User: How does this 78-residue minibinder sit on its target, a resolvase/invertase-type recombinase catalytic domain-containing protein from Erysipelotrichaceae?

Target: MKKFFVKRFLTVRFRKERKSFLKEERVVENQSRAWIHCRVSTESNRYLLHYQEKRLMSYCESENLKVVGVTKEVGLGKGPREYYISTIATIIRRKEIDYLVLYDWTRLLIFKDLYMEFKLFCEMYGVEIIDLSEI

Starting design: GLRVRVEGSSPAADEIVRLLEVFFRYADPDSEADLLRFARFLRRRLGDELDDFEVTVDRLRGEYRFRIGDLRIRVQRQ

Predicted starting complex, target first:
């Protein structure tokens, strides 16, 4: 019935490469770019978003990071379909930031396995997550 | 979700499948630039033994077919 419609979309063949990437890759900017995300679980705690944001802004200032955007959310942080996840993922895919800065990792997602998956996605795009609770 | 089928053997198979699942969840598998970035990420993370990366689209089956080293992996959105 049907003819075979298989199209090769991408072929990559890696050549043997020398490991010389340490210096050349950080040529460029004098100020790294950061995104700040804040979250609280309930509406009654909305006022605490201000405290998170202030702490994160202060950290970014002290580390000479340019804050290019902020997202703040009242929600449970249960899964990757949340609107703020989509927003942050889009910023990451566009290569608009170097750091994602969090008060702690549960501000992004409350389940560790989901957080670790998002962190892997960040790493695919050269974005480092800064968890202030670990500094 | 995704249906993922693996043929071949590699000590890295489970890791590659996990990374593909993350890639399909957050990145754009229809973008050549994203696919190239993912291929480079795989090589950095899994080592120089990962010499080949290919992806084809089987439009009859609606699936992405990856050849990554010795593995053949089929990914289908559900």
């Amino acid at each position: 019935m049907k003819k075979f419609f298989v199209k090769r979309f991408l072929t990559v063949r890696f050549r043997k490469e020398r490991k010389s990437f340490l210096k050349e890759e950080r040529v460029v900017e004098n100020q790294s770019r950061a995104w700040i995300h804040c979250r609280v679980s309930t509406e009654s705690n909305r006022y605490l978003l201000h405290y998170q944001e202030k702490r994160l802004m202060s950290y970014c200032e002290s580390e000479n990071l340019k804050v290019v955007g902020v997202t703040k959310e009242v929600g449970l942080g249960k899964g990757p379909r949340e609107y703020y996840i989509s927003t942050i993922a889009t910023i990451i895919r566009r290569k608009e930031i170097d750091y994602l800065v969090l008060y702690d990792w549960t501000r992004l997602l409350i389940f560790k396995d989901l957080y670790m998956e998002f962190k892997l996605f960040c790493e695919m795009y050269g974005v480092e997550i800064i968890d202030l609770s670990e500094i | 979700g995704l249906r993922v089928r693996v043929e071949g053997s590699s000590p890295a198979a489970d890791e590659i499948v996990r990374l593909l699942e993350v890639f399909f969840r957050y990145a754009d598998p229809d973008s050549e630039a994203d696919l190239l970035r993912f291929a480079r990420f795989l090589r950095r993370r899994l080592g120089d033994e990962l010499d080949d990366f290919e992806v084809t689209v089987d439009r009859l089956r609606g699936e992405y077919r990856f050849r990554i080293g010795d593995l053949r992996i089929r990914v289908q959105r559900q």

Reply: The binder's first two helices lie against a helical patch running from target Glu117 to Tyr125. Its second strand pairs, backbone to backbone, with a strand near the target's N-terminus. All structures and binding outcomes here are model predictions, so experiments might show something different.

User: Binder Ser31, in a loop, only grazes target Phe9. Which binds more strongly, S31D or the starting design?

Reply: Neither; they look equivalent in the predictions. Binder Asp31 and Asp34 both form salt bridges with target Arg93, but binder Tyr26 loses its backbone hydrogen bond to that residue, so gains and losses may cancel. The edit is set aside.

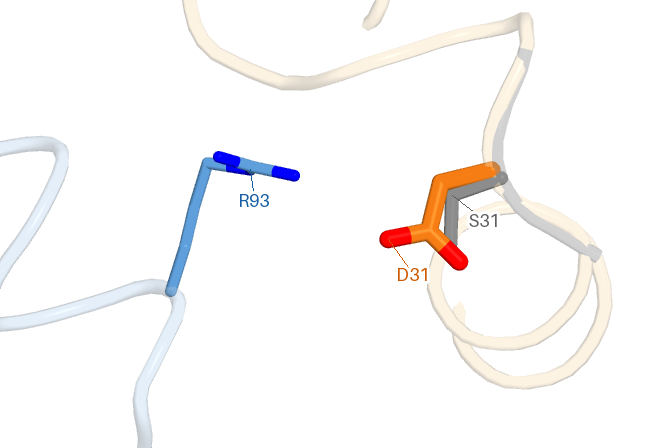
S31D beside target Arg93, with the old side chain gray, the new one orange and target residues blue. Here and below, any dashes link polar atoms that lie close in one sampled model; the text goes by what most predictions agree on, which may be fewer bonds.

User: Binder Phe38, in helix 2, rests against target Met124. How does F38L affect the favourability of binding?

Reply: It is predicted to be unaffected. Leucine hardly reaches the methionine, suggesting that this ring contact is dispensable. The starting design stays.

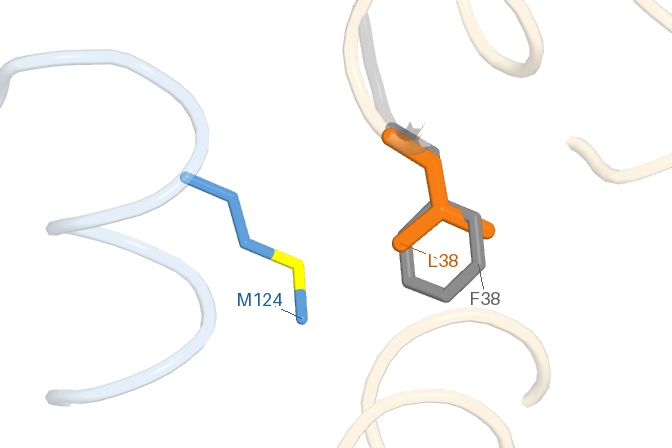
F38L with target Met124.

User: Binder Leu19, in helix 1, touches target Leu120 and Met124. What affinity change is expected for L19Y?

Reply: None to speak of, so it is not kept. Tyrosine retains only target Leu120, which binder Phe41 now also touches, perhaps compensating.

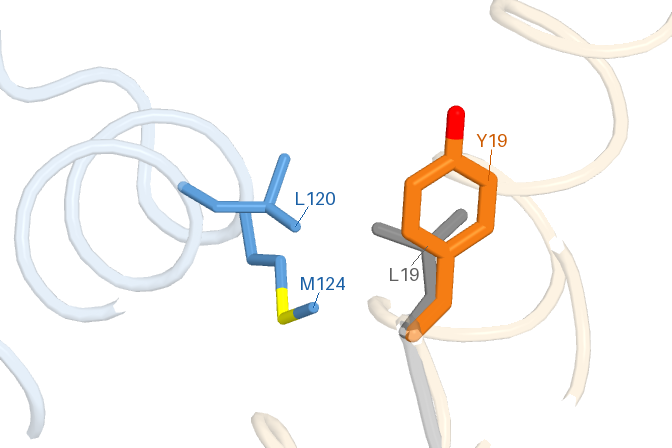
L19Y with target Leu120 and Met124.

User: Binder Glu32, in helix 2, brushes target Phe9 and Leu10. Should I expect E32W to leave binding intact?

Reply: Expect a change for the worse. Tryptophan packs against target Arg8, Phe9 and Leu10, but binder Leu35 and Phe53 lose packing on that strand. The large ring may displace useful neighbours.

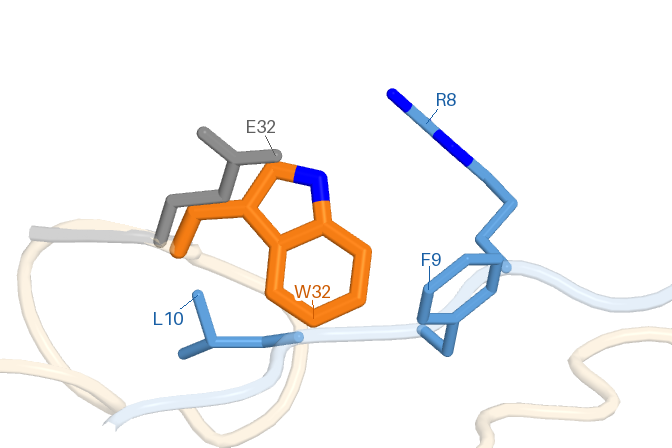
E32W with target Arg8, Phe9 and Leu10.

User: E32L puts leucine at that same lightly touching position. Is this candidate a stronger binder?

Reply: No, it is predicted to be weaker. Leucine just grazes target Leu10, and binder Leu35, Ala39 and Phe53 lose packing contacts. Both hydrophobic replacements seem to unsettle the target strand, so Glu32 stays in the binder.

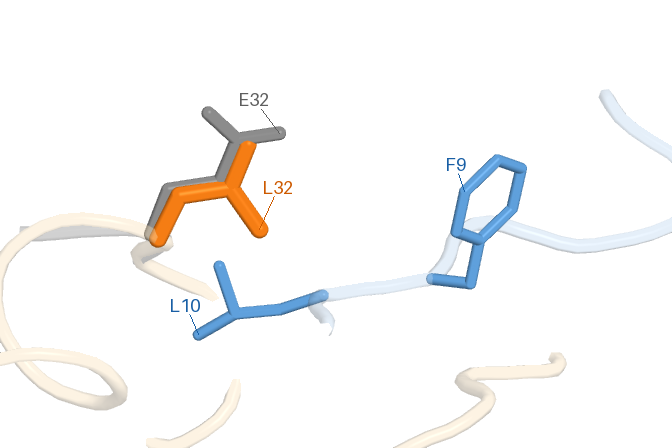
E32L with target Phe9 and Leu10.

User: Binder Arg18, in helix 1, has no lasting target contact. True or false: R18Y would cost some binding.

Reply: False; it gains predicted binding and becomes the best design so far. Tyrosine lies against target Glu117 and Leu120, plausibly extending the helical interface. Contacts along the target strand also rearrange, with binder Glu32 and Leu35 meeting target Val12 and binder Leu36 meeting target Phe14, so the benefit may not be wholly local.

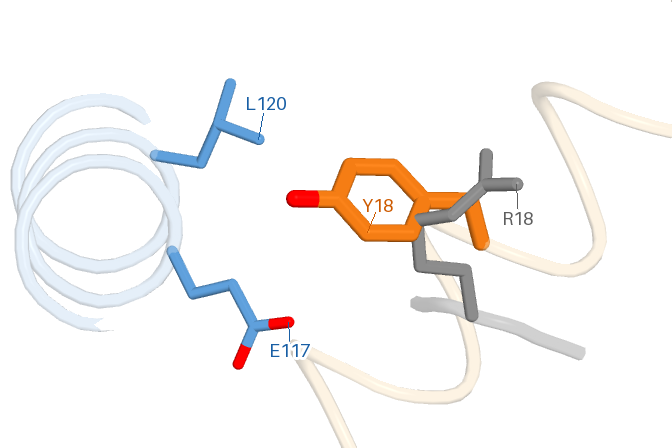
R18Y with target Glu117 and Leu120.

User: With R18Y carried forward, that tyrosine touches target Glu117 and Leu120. How does Y18F rank against the best design so far?

Reply: They look equivalent in predicted strength. Phenylalanine keeps both contacts, suggesting that the ring matters more than the hydroxyl. Tyrosine stays.

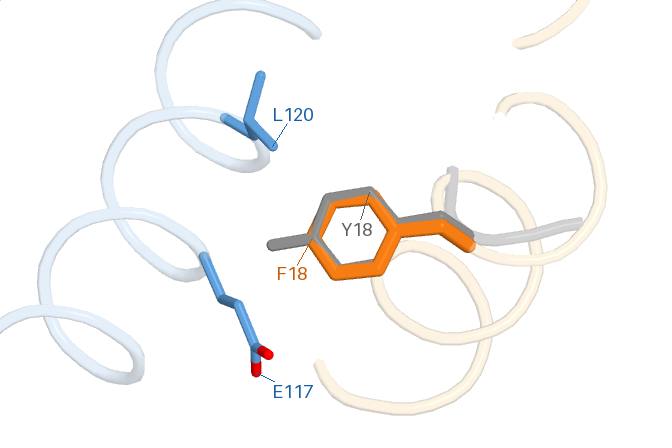
Y18F with target Glu117 and Leu120.

User: Binder Val22, in helix 1, nestles against target Glu117, Phe121 and Met124. What does V22A do to the favourability of binding?

Reply: It goes down sharply in the predictions. Alanine keeps only target Glu117, and the binder shifts position. Valine's two methyl groups probably fill a hydrophobic space that helps seat the helix.

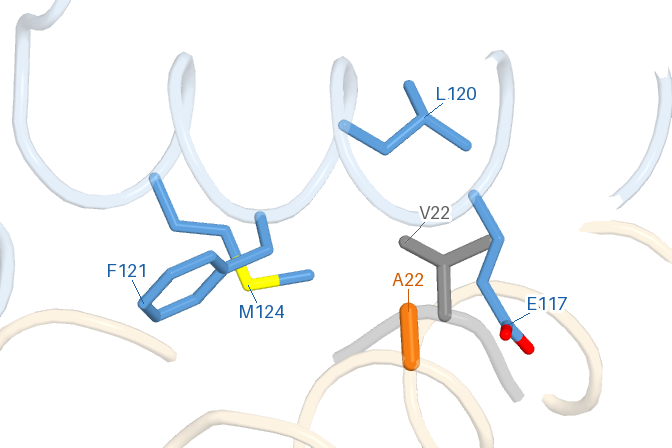
V22A with target Glu117, Leu120, Phe121 and Met124.

User: Binder Ala27, in the loop between the helices, touches target Tyr125. What is the expected affinity change for A27W?

Reply: A large decrease. No reliable bound arrangement emerges, so new contacts cannot be described. Tryptophan may simply be too large for the space.

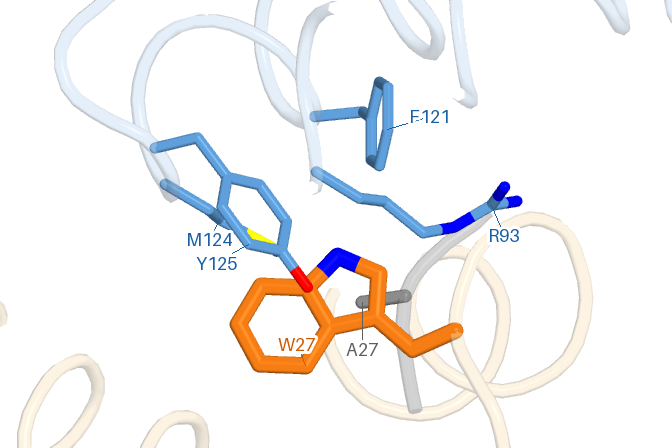
A27W with target Arg93, Phe121, Met124 and Tyr125.

User: Binder Tyr26, ending helix 1, contacts target Pro80, Glu117, Phe118 and Phe121, and its backbone hydrogen-bonds to target Arg93. Would Y26D leave binding intact or change it?

Reply: It is predicted to change it greatly for the worse, and the binder cannot be placed with confidence. The likely problem is trading a broad ring for a short, charged group in largely hydrophobic surroundings.

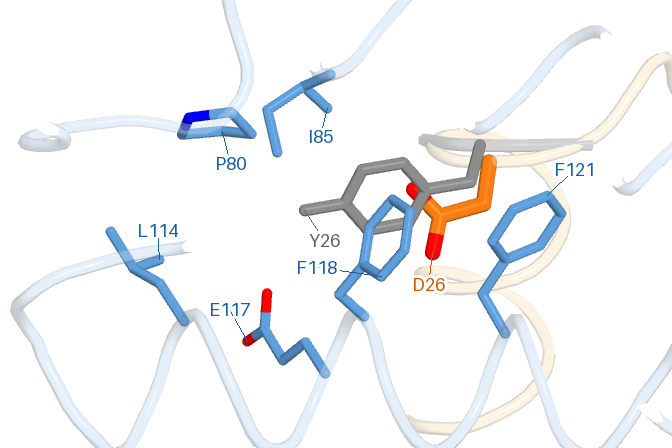
Y26D laid onto the earlier design's pose, with target Pro80, Ile85, Leu114, Glu117, Phe118 and Phe121.

User: Binder Arg61, in a loop, sits near the like charge of target Arg8. Does R61F make a stronger binder?

Reply: No, a weaker one is predicted. Phenylalanine finds no stable partner, the binder moves, and the strand packing gained with R18Y disappears. That rearrangement may outweigh any relief from repulsion.

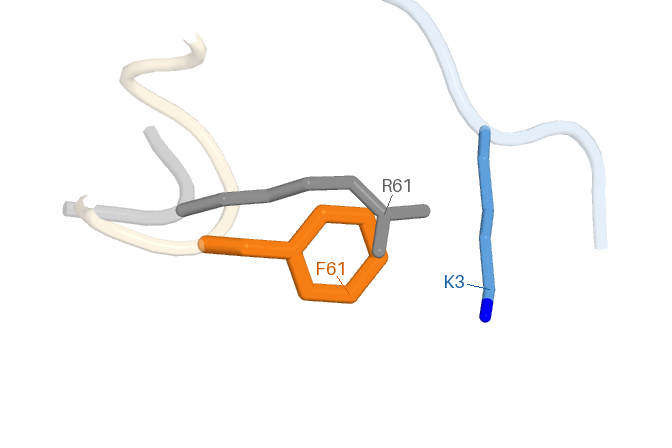
R61F with target Lys3, the old binder laid onto the new pose.

User: Binder Glu32 now rests on target Val12. True or false: E32Y would cost some binding.

Reply: True, and the predicted loss is large. Tyrosine hydrogen-bonds to target Arg8 and touches target Leu10, but binder Leu35 loses target Val12, and binder Phe53 loses its backbone pairing with target Phe14. As with tryptophan and leucine, disruption of neighbouring contacts seems to be the cost.

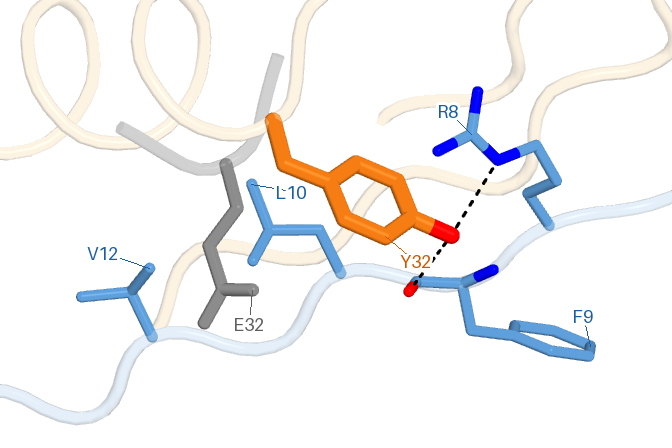
E32Y with target Arg8, Phe9, Leu10 and Val12.

User: Binder Arg45, in helix 2, forms a salt bridge with target Glu123. Which binds more strongly, R45A or the best design so far?

Reply: The best design so far, by prediction. Alanine makes no lasting contact, and losing the positive charge near that glutamate is the simplest explanation.

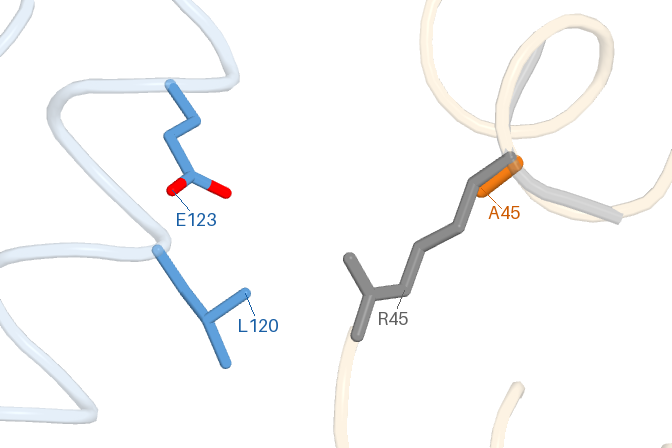
R45A with target Leu120 and Glu123.

User: Binder Asp34, in helix 2, touches and hydrogen-bonds to target Tyr125. How does D34S affect the favourability of binding?

Reply: Computed binding is about the same, and aspartate stays. Serine keeps the hydrogen bond, which may suffice. Binder Arg45 also loses its salt bridge here without evident cost, so that bridge alone may not explain the R45A result.

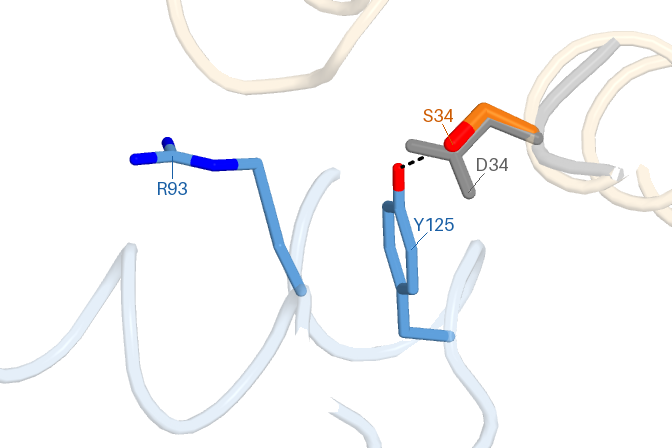
D34S with target Arg93 and Tyr125.

User: Back at binder Tyr26, against target Pro80, Glu117, Phe118 and Phe121, what affinity change is expected for Y26I?

Reply: A large decrease, with no dependable placement of the binder. Since isoleucine fares badly as well as aspartate, hydrophobicity alone seems insufficient. The site probably needs the ring's reach and flat shape.

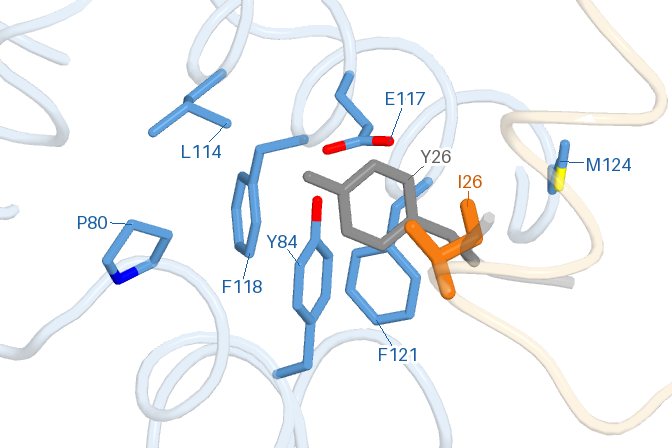
Y26I with target Pro80, Tyr84, Leu114, Glu117, Phe118, Phe121 and Met124.

User: Binder Asp28, in the loop between the helices, only skims target Arg93 and Tyr125. Should I expect D28F to leave binding intact?

Reply: Expect it to become much worse. Phenylalanine finds no steady contact, while binder Ala27 and Asp34 lose their packing on target Tyr125. Aspartate may support the loop's shape or complement the nearby positive charge.

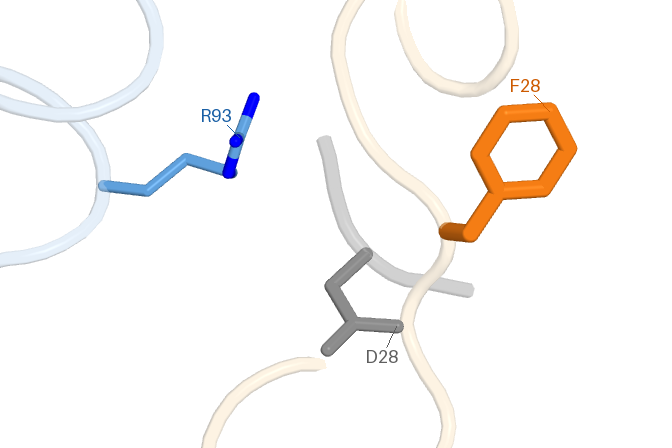
D28F with target Arg93.

User: A27L replaces the binder alanine that lies against target Tyr125. Is this candidate stronger?

Reply: No, it is predicted to be far weaker. Leucine reaches target Phe121 and Tyr125, but binder Val22, Phe23 and Arg25 lose packing on target Phe121, Met124 and Pro80, respectively. Together with A27W, this suggests that extra bulk here disturbs the seating of helix 1.

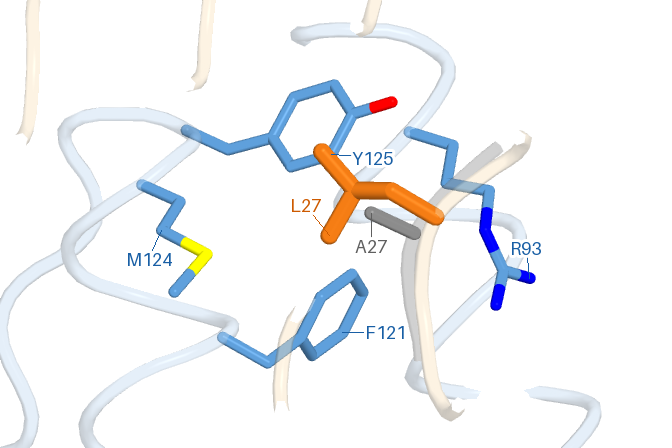
A27L with target Arg93, Phe121, Met124 and Tyr125.

User: Binder Arg37, in helix 2, touches target Met124, Tyr125 and the similarly charged Lys95. True or false: R37T would cost some binding.

Reply: False; predicted binding improves, making this the best design so far. Threonine hydrogen-bonds to target Lys95 and still touches target Tyr125, while binder Asp28 and Asp34 gain salt bridges with target Arg93. A small, neutral polar group probably suits this positive patch better, although binder Arg40 now lies near that lysine.

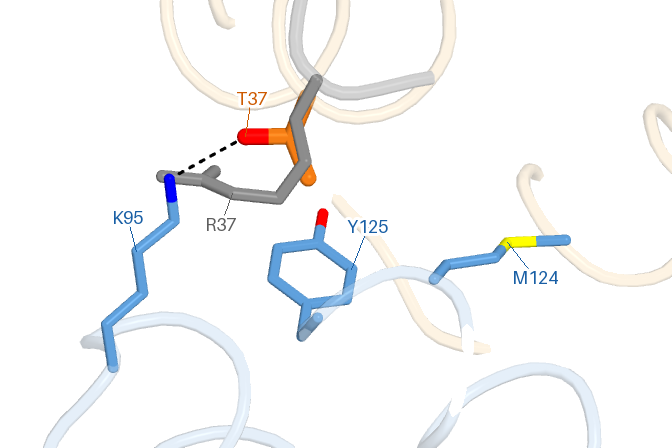
R37T with target Lys95, Met124 and Tyr125.

User: Binder Arg74, in strand 4, makes no sustained target contact. With R37T carried forward, how does R74E rank?

Reply: The two look equivalent in modelled binding. Glutamate finds no partner either, so this position is probably too remote for its charge to matter. The edit is not kept.

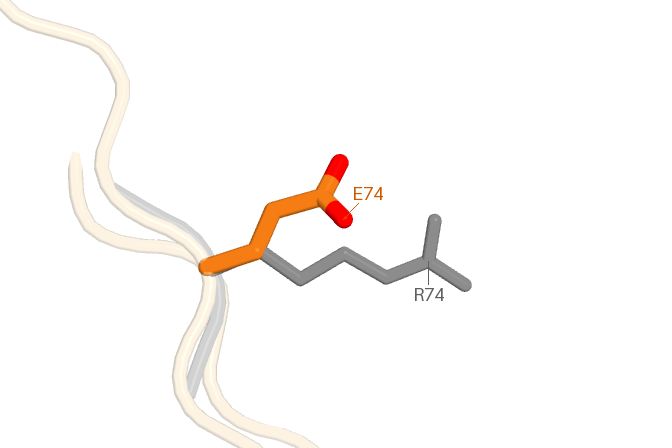
R74E, with no target residue close enough to be drawn.

User: Which design is best overall?

Reply: R18Y+R37T, which is predicted to bind far better than the start and has a confidently modelled interface.

Its sequence: GLRVRVEGSSPAADEIVYLLEVFFRYADPDSEADLLTFARFLRRRLGDELDDFEVTVDRLRGEYRFRIGDLRIRVQRQ

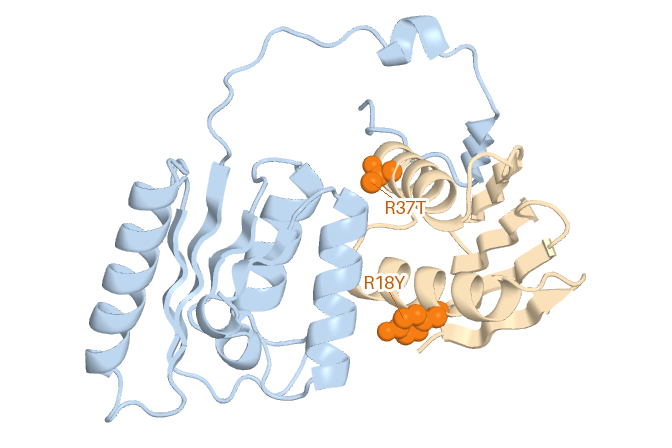
The whole final complex, with the target pale blue, the binder pale orange and the side chains changed by R18Y+R37T as orange spheres.

User: What does this target want from a binder?

Reply: The predictions favor a close fit to the helical patch around target Phe118, Phe121, Met124 and Tyr125. On the binder, that means tyrosine's ring at 26, valine's bulk at 22 and a small residue at 27. An aromatic ring at binder position 18, either tyrosine or phenylalanine, extends the contact over target Glu117 and Leu120.

Around that core, they favor complementary polar groups: binder Asp28 near target Arg93, threonine at binder position 37 beside target Lys95, and binder Arg45 near target Glu123. Binder position 34 accepts aspartate or serine, both hydrogen-bonding to target Tyr125. Along the strand, binder Phe53, Val55 and Val57 end up paired with target Phe14, Val12 and Leu10, a pairing shifted from the start.

The edits to avoid are shrinking binder position 22, removing the ring at 26, enlarging 27, and putting large hydrophobic groups at 28, 32 or 61. Binder positions 19, 31, 38 and 74 tolerate the replacements tried, with no predicted gain. A new contact appears useful only when the surrounding interface can accommodate it.